Recognition of a bacterial mycothiol acetyltransferase by a minibinder

The target was a bacterial mycothiol acetyltransferase, with the sequence MQESQISPTLTFSQARPEDAEAIFALYRRAMVIGRQNGSSDWDESYPTREYLEEDLALGRLFVLRDGEMLVGAATLLETDDLDAEPLGWRDLRSCAPVRLCVAPEQQGRHLGELLMRRIMHYAKEQGYESMRLLAAVANPAANRLYTRMGFTCRGAVRLYETDFNAYELVL

The starting binder had the sequence MSVIERLRSLRRRAKEDPELAERARRLMEKHGITEEKLAEFERFERRVANHDPFGIAAAAFKEVARRIFPNA

A model of the two together, with the target as the first chain:
């Protein structure tokens, strides 16, 4: 068995208030990259510092670290009005992962999938039974991603004349 | 920078500068953007963002913006 001290150990934990500046810097780096390639809805209006502060205050923000280096962040929301849509939802207590990002310089290490798996494990420990999310029907890459991650399409919802596939993963 | 991005930048800064508020109003009139429709679009964006963990819904926002603001 190879000694772990040769490689850094990734850790997952709840964010602390002193992490705020590093997490917001991570959000800003993700905003810049997403705007450069046109693939992200993140900008100066979302996520804002206020979202970060609320997530910290409610204890729902989590970080992935490689040693002392913050390499990822994610927030777990427990309720929203999507649950009321008449879709093929299982009758399960659901949650939604949001504001998930990985440090851009760490791409290619599968840290986004790892972070998602760690937040799923935490959600299950908290008694959640599923995760729910949307992908635009017109975005084949997003739909392939969530299918590959094990999400099941429960139906489609039309929001503002645009169709979204509604996905659910049983935890 | 899209018209919606320009408009939002103006409106954020206009809270402390009446000249920027007037510029935002003129930009809205030029492109047929009403306060009501802008608010509807922003509610849509927020609802999608709360279910879009990786922030990859941008194509959907552009499509909706084109339908709501056809002159933009």
């Amino acid at each position: 068995m190879q000694e772990s001290q040769i490689s850094p150990t990734l850790t997952f934990s709840q964010a602390r208030p002193e992490d705020a500046e590093a997490i917001f810097a991570l959000y800003r780096r993700a905003m810049v990259i997403g705007r450069q390639n046109g693939s992200s809805d993140w900008d100066e209006s979302y996520p804002t510092r206020e979202y970060l502060e609320e997530d910290l205050a409610l204890g729902r923000l989590f970080v992935l670290r490689d040693g002392e280096m913050l390499v990822g962040a994610a927030t777990l929301l427990e309720t929203d009005d999507l649950d009321a849509e008449p879709l093929g939802w299982r009758d399960l207590r659901s949650c939604a992962p949001v504001r998930l990002c990985v440090a851009p310089e760490q791409q290619g290490r599968h840290l986004g999938e790892l972070l998602m798996r760690r937040i799923m494990h935490y959600a299950k420990e908290q008694g959640y039974e599923s995760m729910r999310l949307l992908a635009a029907v017109a975005n084949p890459a997003a739909n392939r991603l969530y299918t590959r991650m094990g999400f099941t399409c429960r139906g489609a919802v039309r929001l503002y004349e645009t169709d979204f596939n509604a996905y659910e993963l049983v935890l | 920078m899209s018209v919606i991005e320009r408009l939002r930048s103006l409106r954020r800064r206009a809270k402390e500068d009446p000249e920027l508020a007037e510029r935002a109003r003129r930009l809205m009139e030029k492109h047929g953007i009403t306060e009501e429709k802008l608010a509807e679009f922003e509610r849509f964006e927020r609802r999608v963002a709360n279910h879009d963990p990786f922030g990859i819904a941008a194509a959907a926002f552009k499509e909706v913006a084109r339908r709501i603001f056809p002159n933009a």

All structures and effects on binding described here are a model's predictions, not measurements.

The Glu40Leu + Arg46Tyr variant was predicted to bind more weakly than its parent, the starting binder. In the binder's third helix, Glu40 had hydrogen-bonded to and packed against target Tyr160, and Arg46 had done likewise with target Tyr51. Leucine cannot form such a side-chain bond, and tyrosine lacks arginine's flexibility. The variant could not be placed reliably on the target, and the effects of the mutations could not be separated.

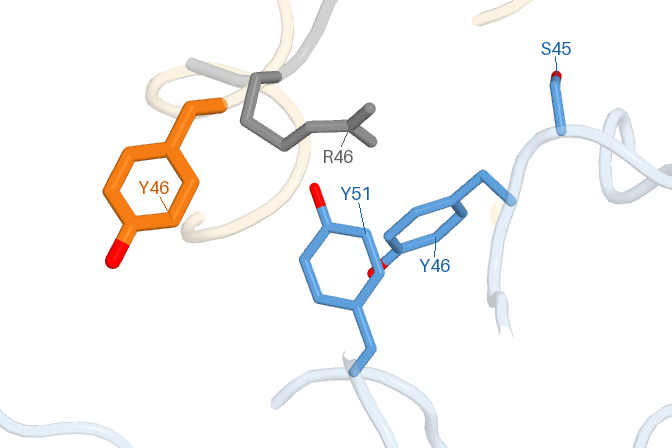
Arg46Tyr near target Ser45, Tyr46 and Tyr51, with the old side chain gray, the new one orange and target residues blue. These views use one predicted model apiece and draw its polar contacts as dashes; some don't hold up in repeat predictions, and the text doesn't count them.

His51Glu + Ile68Met was predicted to reduce affinity relative to the parent. Binder His51, ending the third helix, had hydrogen-bonded to target Asp80, packed against Leu82, Leu133 and Leu134, and bonded backbone to backbone with Leu134. Binder Ile68, in the fourth helix, had rested on target Tyr160. The variant's placement was uncertain, but a carboxylate would plausibly suit neither the leucines nor the aspartate.

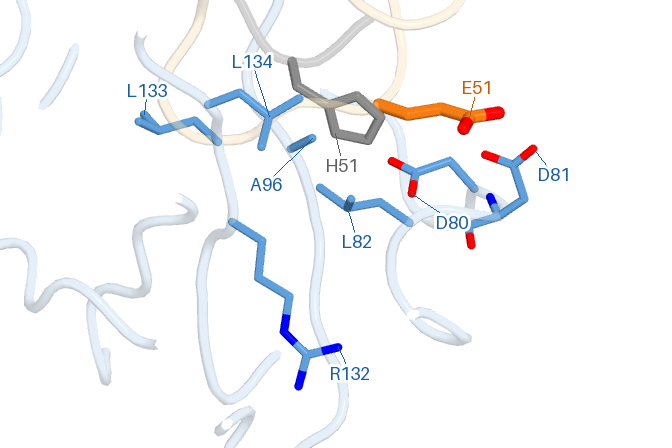
His51Glu, laid onto the parent's pose, near target Asp80, Leu82, Leu133 and Leu134.

Phe54Leu loosened the binder's predicted hold. In the loop between its third and fourth helices, Phe54 had occupied a hydrophobic pocket formed by target Leu100, Met116, Leu145 and Tyr146. Leucine is nonpolar but smaller, and this parent may have depended on the fuller packing of the ring, although no dependable binding geometry emerged to show it.

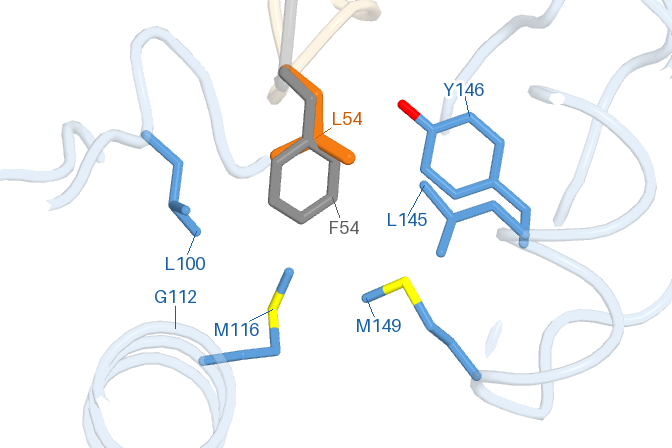
Phe54Leu among target Leu100, Met116, Leu145 and Tyr146.

The Glu40Ala + Gly55His variant was expected to bind more weakly than the parent. Alanine removed the binder side chain that had bonded to target Tyr160. Gly55, in the binder's loop, had formed a backbone hydrogen bond with target Asp41, a close approach that histidine might obstruct. With the complex poorly defined, either mutation could have been responsible.

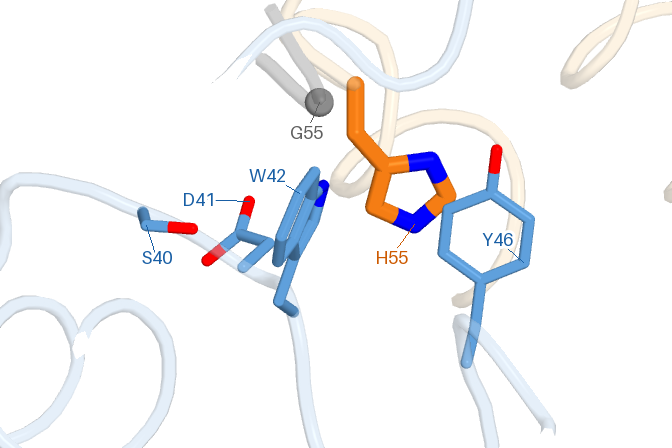
Gly55His near target Ser40, Asp41 and Trp42.

Ile56Gly was computed to lower affinity. This binder loop residue had packed on target Ala142 and hydrogen-bonded through its backbone to Asn139. Glycine removes the side chain and frees the backbone, which this parent perhaps could not accommodate. The model found no convincing arrangement for the complex.

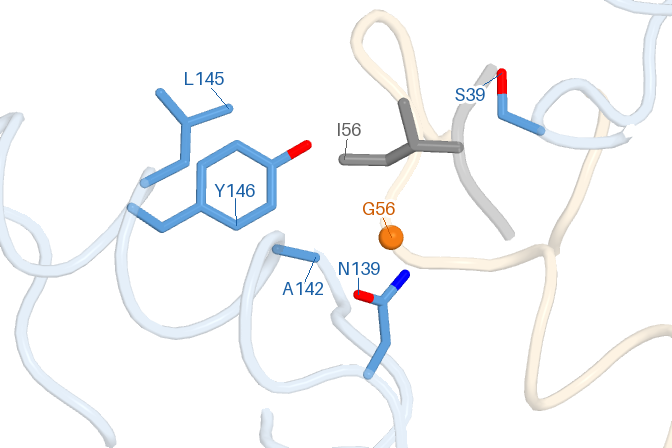
Ile56Gly, laid onto the parent's pose, near target Asn139 and Ala142.

Arg12Lys + Ala49Arg tightened the predicted hold, and the variant became the parent. Binder Arg12, in the first helix, had only grazed target Glu44, and lysine made no persistent contact. In the third helix, Arg49 kept alanine's packing on target Tyr46 and added a salt bridge to Asp41. Binder Ala58 also gained a backbone hydrogen bond to Asp41, while binder Arg46 lost target Tyr51. The new charge pair was a plausible source of the gain, though neither mutation was tested alone.

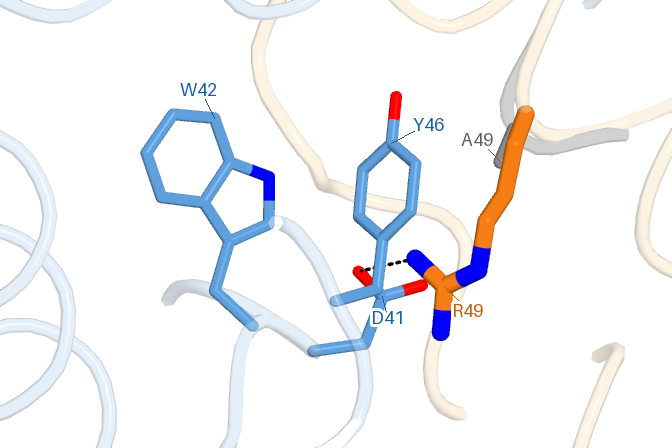
Ala49Arg beside target Asp41, Trp42 and Tyr46.

The Arg47Val variant and its parent were predicted to bind about equally, so the parent was kept. Arg47, in the binder's third helix, had formed salt bridges with target Asp81 and Glu85, whereas valine retained only the packing on Asp81. Binder Asn50 and His51 gained contacts with that aspartate, which may have compensated.

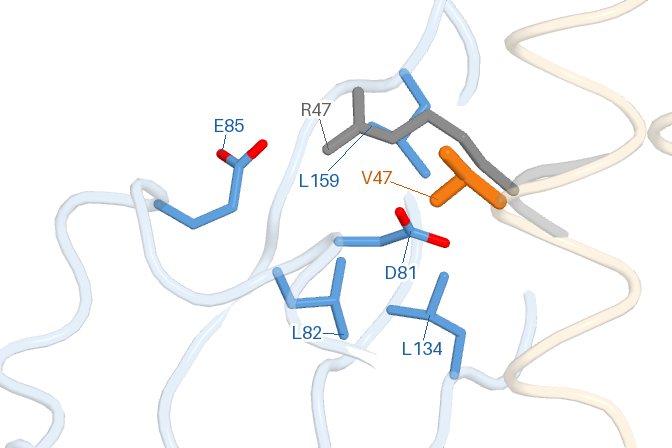
Arg47Val near target Asp81 and Glu85.

Arg49Lys + Ile56Gly was predicted to enhance affinity, and both mutations were carried forward. Binder Lys49 formed its salt bridge with target Asp43 instead of Asp41, hydrogen-bonded to the Asp41 backbone, and both packed on and bonded to Tyr46. Gly56 gave up the packing on target Ala142 but kept the backbone bond to Asn139. Nearby, binder Asn50 gained hydrogen bonds to target Tyr46 and Arg99. Glycine had been unfavorable in the starting binder, so its effect apparently depended on the surrounding sequence.

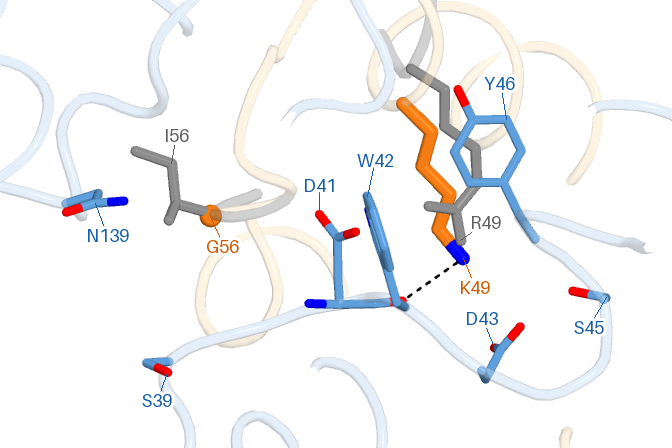
Arg49Lys + Ile56Gly with target Asp41, Asp43, Tyr46 and Asn139.

Phe44Tyr + Ile68Pro left the predicted hold much looser than the parent's. Binder Phe44, in the third helix, had packed against Leu159 and Phe164 on the target's strands, and Ile68 against Tyr160. No trustworthy pose was obtained. The added hydroxyl might have been unwelcome on this nonpolar surface, or proline might have disrupted the binder's fourth helix.

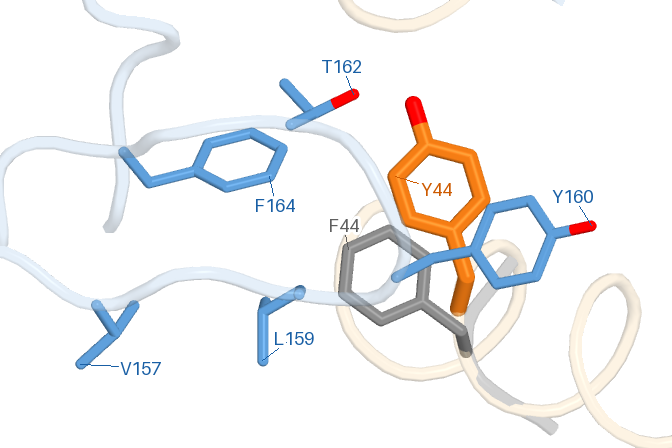
Phe44Tyr near target Leu159, Tyr160 and Phe164.

The Lys49Asp + Gly55Glu variant was predicted to bind far more weakly. Binder Lys49 had engaged target Asp41 and Asp43, and Gly55 had bonded to the Asp41 backbone. Both mutations therefore introduced negative charge where the binder had met an acidic loop. Repulsion was a likely explanation, although the variant's position on the target remained unresolved.

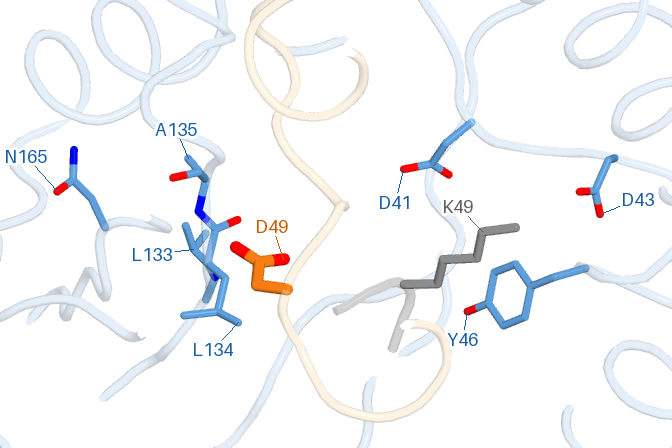
Lys49Asp, laid onto the parent's pose, near target Asp41, Asp43 and Tyr46.

Phe54Val was expected to reduce affinity greatly. The binder's phenylalanine had packed against target Leu100, Gly112 and Met116, whereas valine only brushed Trp42, Leu100 and Tyr146. Binder His51 also lost its hydrogen bond to target Asp80. Nonpolar character was evidently insufficient, presumably because the short, branched side chain could not fill the pocket.

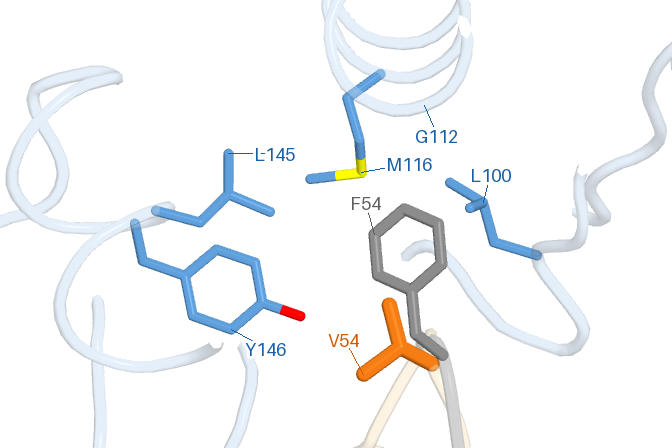
Phe54Val among target Leu100, Gly112, Met116 and Tyr146.

Phe44Asn + Phe61Ile loosened the modelled hold considerably. Binder Asn44 touched target Tyr160 but abandoned the packing on Leu159 and Phe164. In the fourth helix, Ile61 did not maintain phenylalanine's contact with target Asp41, and binder Lys49 also lost its hydrogen bond and packing there. A new salt bridge from binder Lys12 to target Glu50 did not make up the deficit, which could have come from losing either ring.

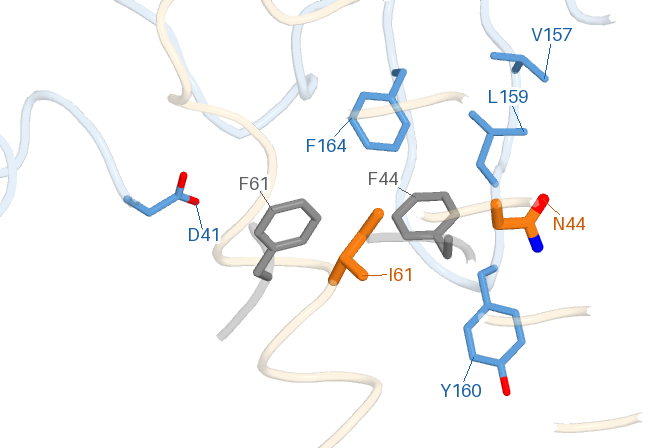
Phe44Asn + Phe61Ile with target Asp41, Leu159, Tyr160 and Phe164.

The Lys49Arg variant was predicted to bind more tightly and became the parent. Lysine had formed a salt bridge with target Asp43, but arginine bridged both Asp41 and Asp43 while retaining the contacts with Tyr46 and the Asp41 backbone. Its broad guanidinium group probably suited the neighboring carboxylates better, even though binder Asn50 and His51 lost hydrogen bonds. This variant differed from the earlier Arg49 parent only by Gly56, implying that glycine was also favorable in this setting.

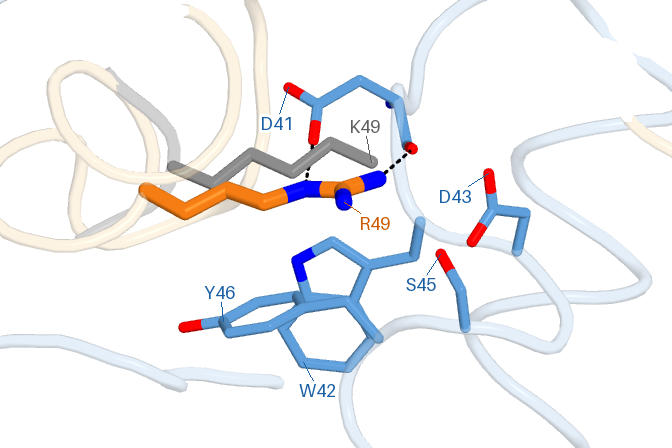
Lys49Arg with target Asp41, Asp43 and Tyr46.

Glu5Arg + Arg49Asp was predicted to reduce affinity sharply relative to the new parent. In the binder's first helix, Arg5 exchanged a salt bridge to target Arg35 for one to Asp41. Binder Asp49 still packed on target Tyr46, but lost arginine's salt bridges and hydrogen bonds and brought a like charge close to Asp41. Charge reversal at position 49 was the likelier cause, although it was not isolated.

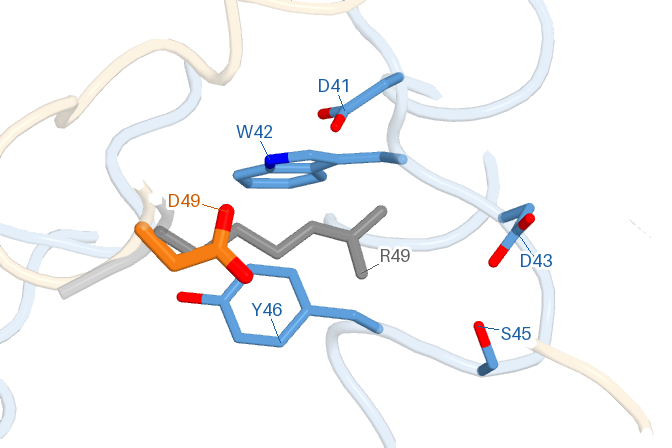
Arg49Asp near target Asp41, Asp43 and Tyr46.

Phe54Leu left the predicted hold about as it was and was not adopted. The binder's leucine kept target Leu100 and packed on Tyr146 in place of Gly112 and Met116. Binder Pro53 lost contacts with target Arg99 and Tyr146, while binder Arg67 gained hydrogen bonds to the backbone of target Tyr160 and Glu161. The same mutation had been unfavorable at the start, so firmer anchoring elsewhere may have made a smaller pocket residue tolerable.

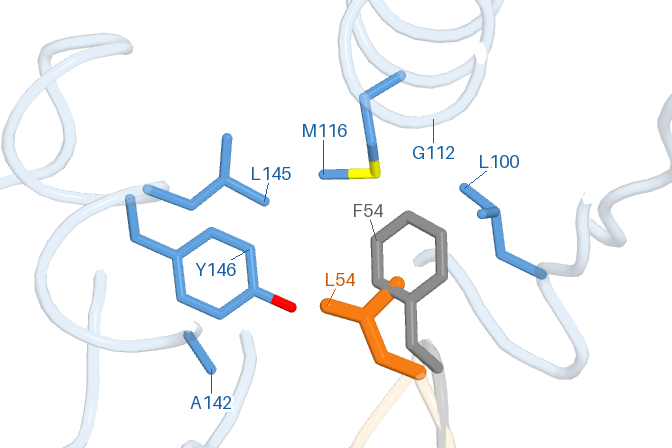
Phe54Leu among target Leu100, Gly112, Met116 and Tyr146.

The Pro53Arg + Phe54Asp variant was computed to bind far more weakly than the parent. Binder Pro53 had packed on target Pro97, Leu133 and Tyr146 and formed backbone hydrogen bonds with Arg99 and Leu100, next to the pocket holding Phe54. No credible pose remained. Burying charges among these largely nonpolar residues would be costly, and losing proline might also have relaxed the loop.

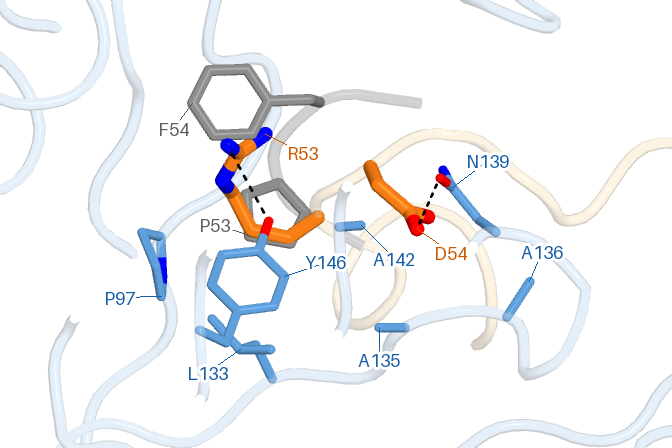
Pro53Arg + Phe54Asp near target Pro97, Leu133 and Tyr146.

Asn50Lys + Phe54Leu was predicted to preserve affinity, and the parent was retained. Asn50, in the binder's third helix, had only skimmed target Leu77, Ala96 and Val98, whereas lysine formed a salt bridge with Asp81. Binder Leu54 again packed on target Leu100 and Tyr146. Since leucine alone had been neutral in this parent, the added salt bridge apparently contributed little.

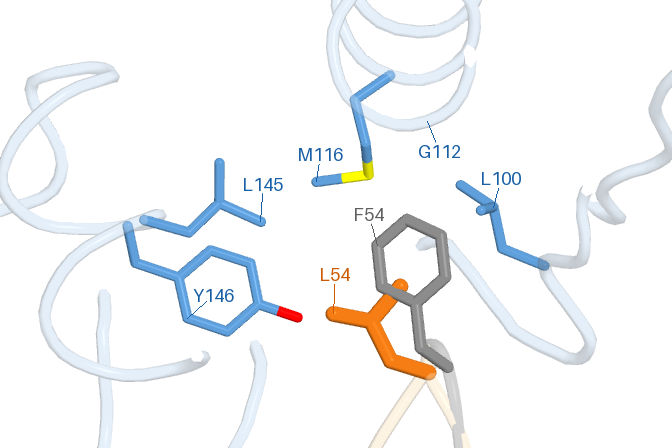
Phe54Leu, in the Asn50Lys + Phe54Leu variant, among target Leu100, Met116 and Tyr146.

Arg47Gln left the expected hold essentially unchanged and was not kept. The binder's glutamine lost the salt bridge to target Glu85 but still packed on Leu159. As with valine earlier, the result suggested that positive charge was dispensable at this position.

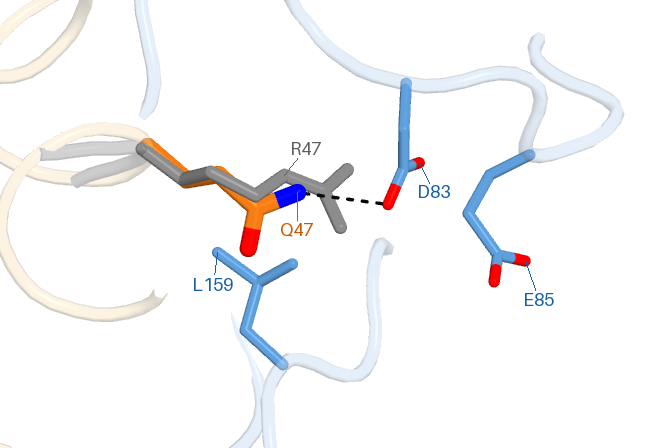
Arg47Gln near target Glu85 and Leu159.

The best design overall was thus the Lys49Arg variant, which differed from the start by Arg12Lys + Ala49Arg + Ile56Gly. It was predicted to bind far better than the starting binder, with a confidently modelled interface, and had the sequence MSVIERLRSLRKRAKEDPELAERARRLMEKHGITEEKLAEFERFERRVRNHDPFGGAAAAFKEVARRIFPNA

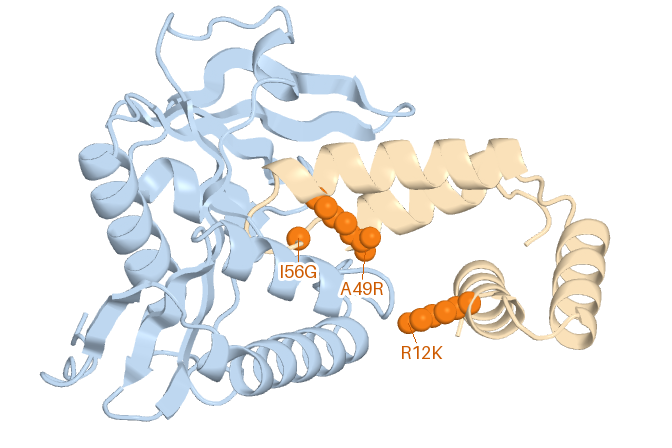
The final complex, with the target pale blue, the binder pale orange and side chains that differ from the start as orange spheres.

The predictions favored a binder that combined nonpolar packing with a cation facing the target's acidic loop. At binder position 49, arginine was preferred to lysine for engaging target Asp41 and Asp43. Position 54 called for a large hydrophobic side chain against target Leu100 and Met116: phenylalanine served throughout, leucine only in the improved binder, and valine was too small. Gly56 was favored once Lys12 and Arg49 were present, whereas position 47 tolerated uncharged residues.

The modelled interface also rested on binder His51, Pro53 and Gly55, with their backbone bonds to the target, and on Phe44, Val48, Val64 and Ile68 along target Leu159, Tyr160 and Phe164. These were changed only in pairs or not at all, so their individual importance remained uncertain. The predictions argued against acidic residues at binder positions 49, 51 and 55, charges at 53 and 54, bulk at 55, polar replacements for Phe44 and proline in the fourth helix.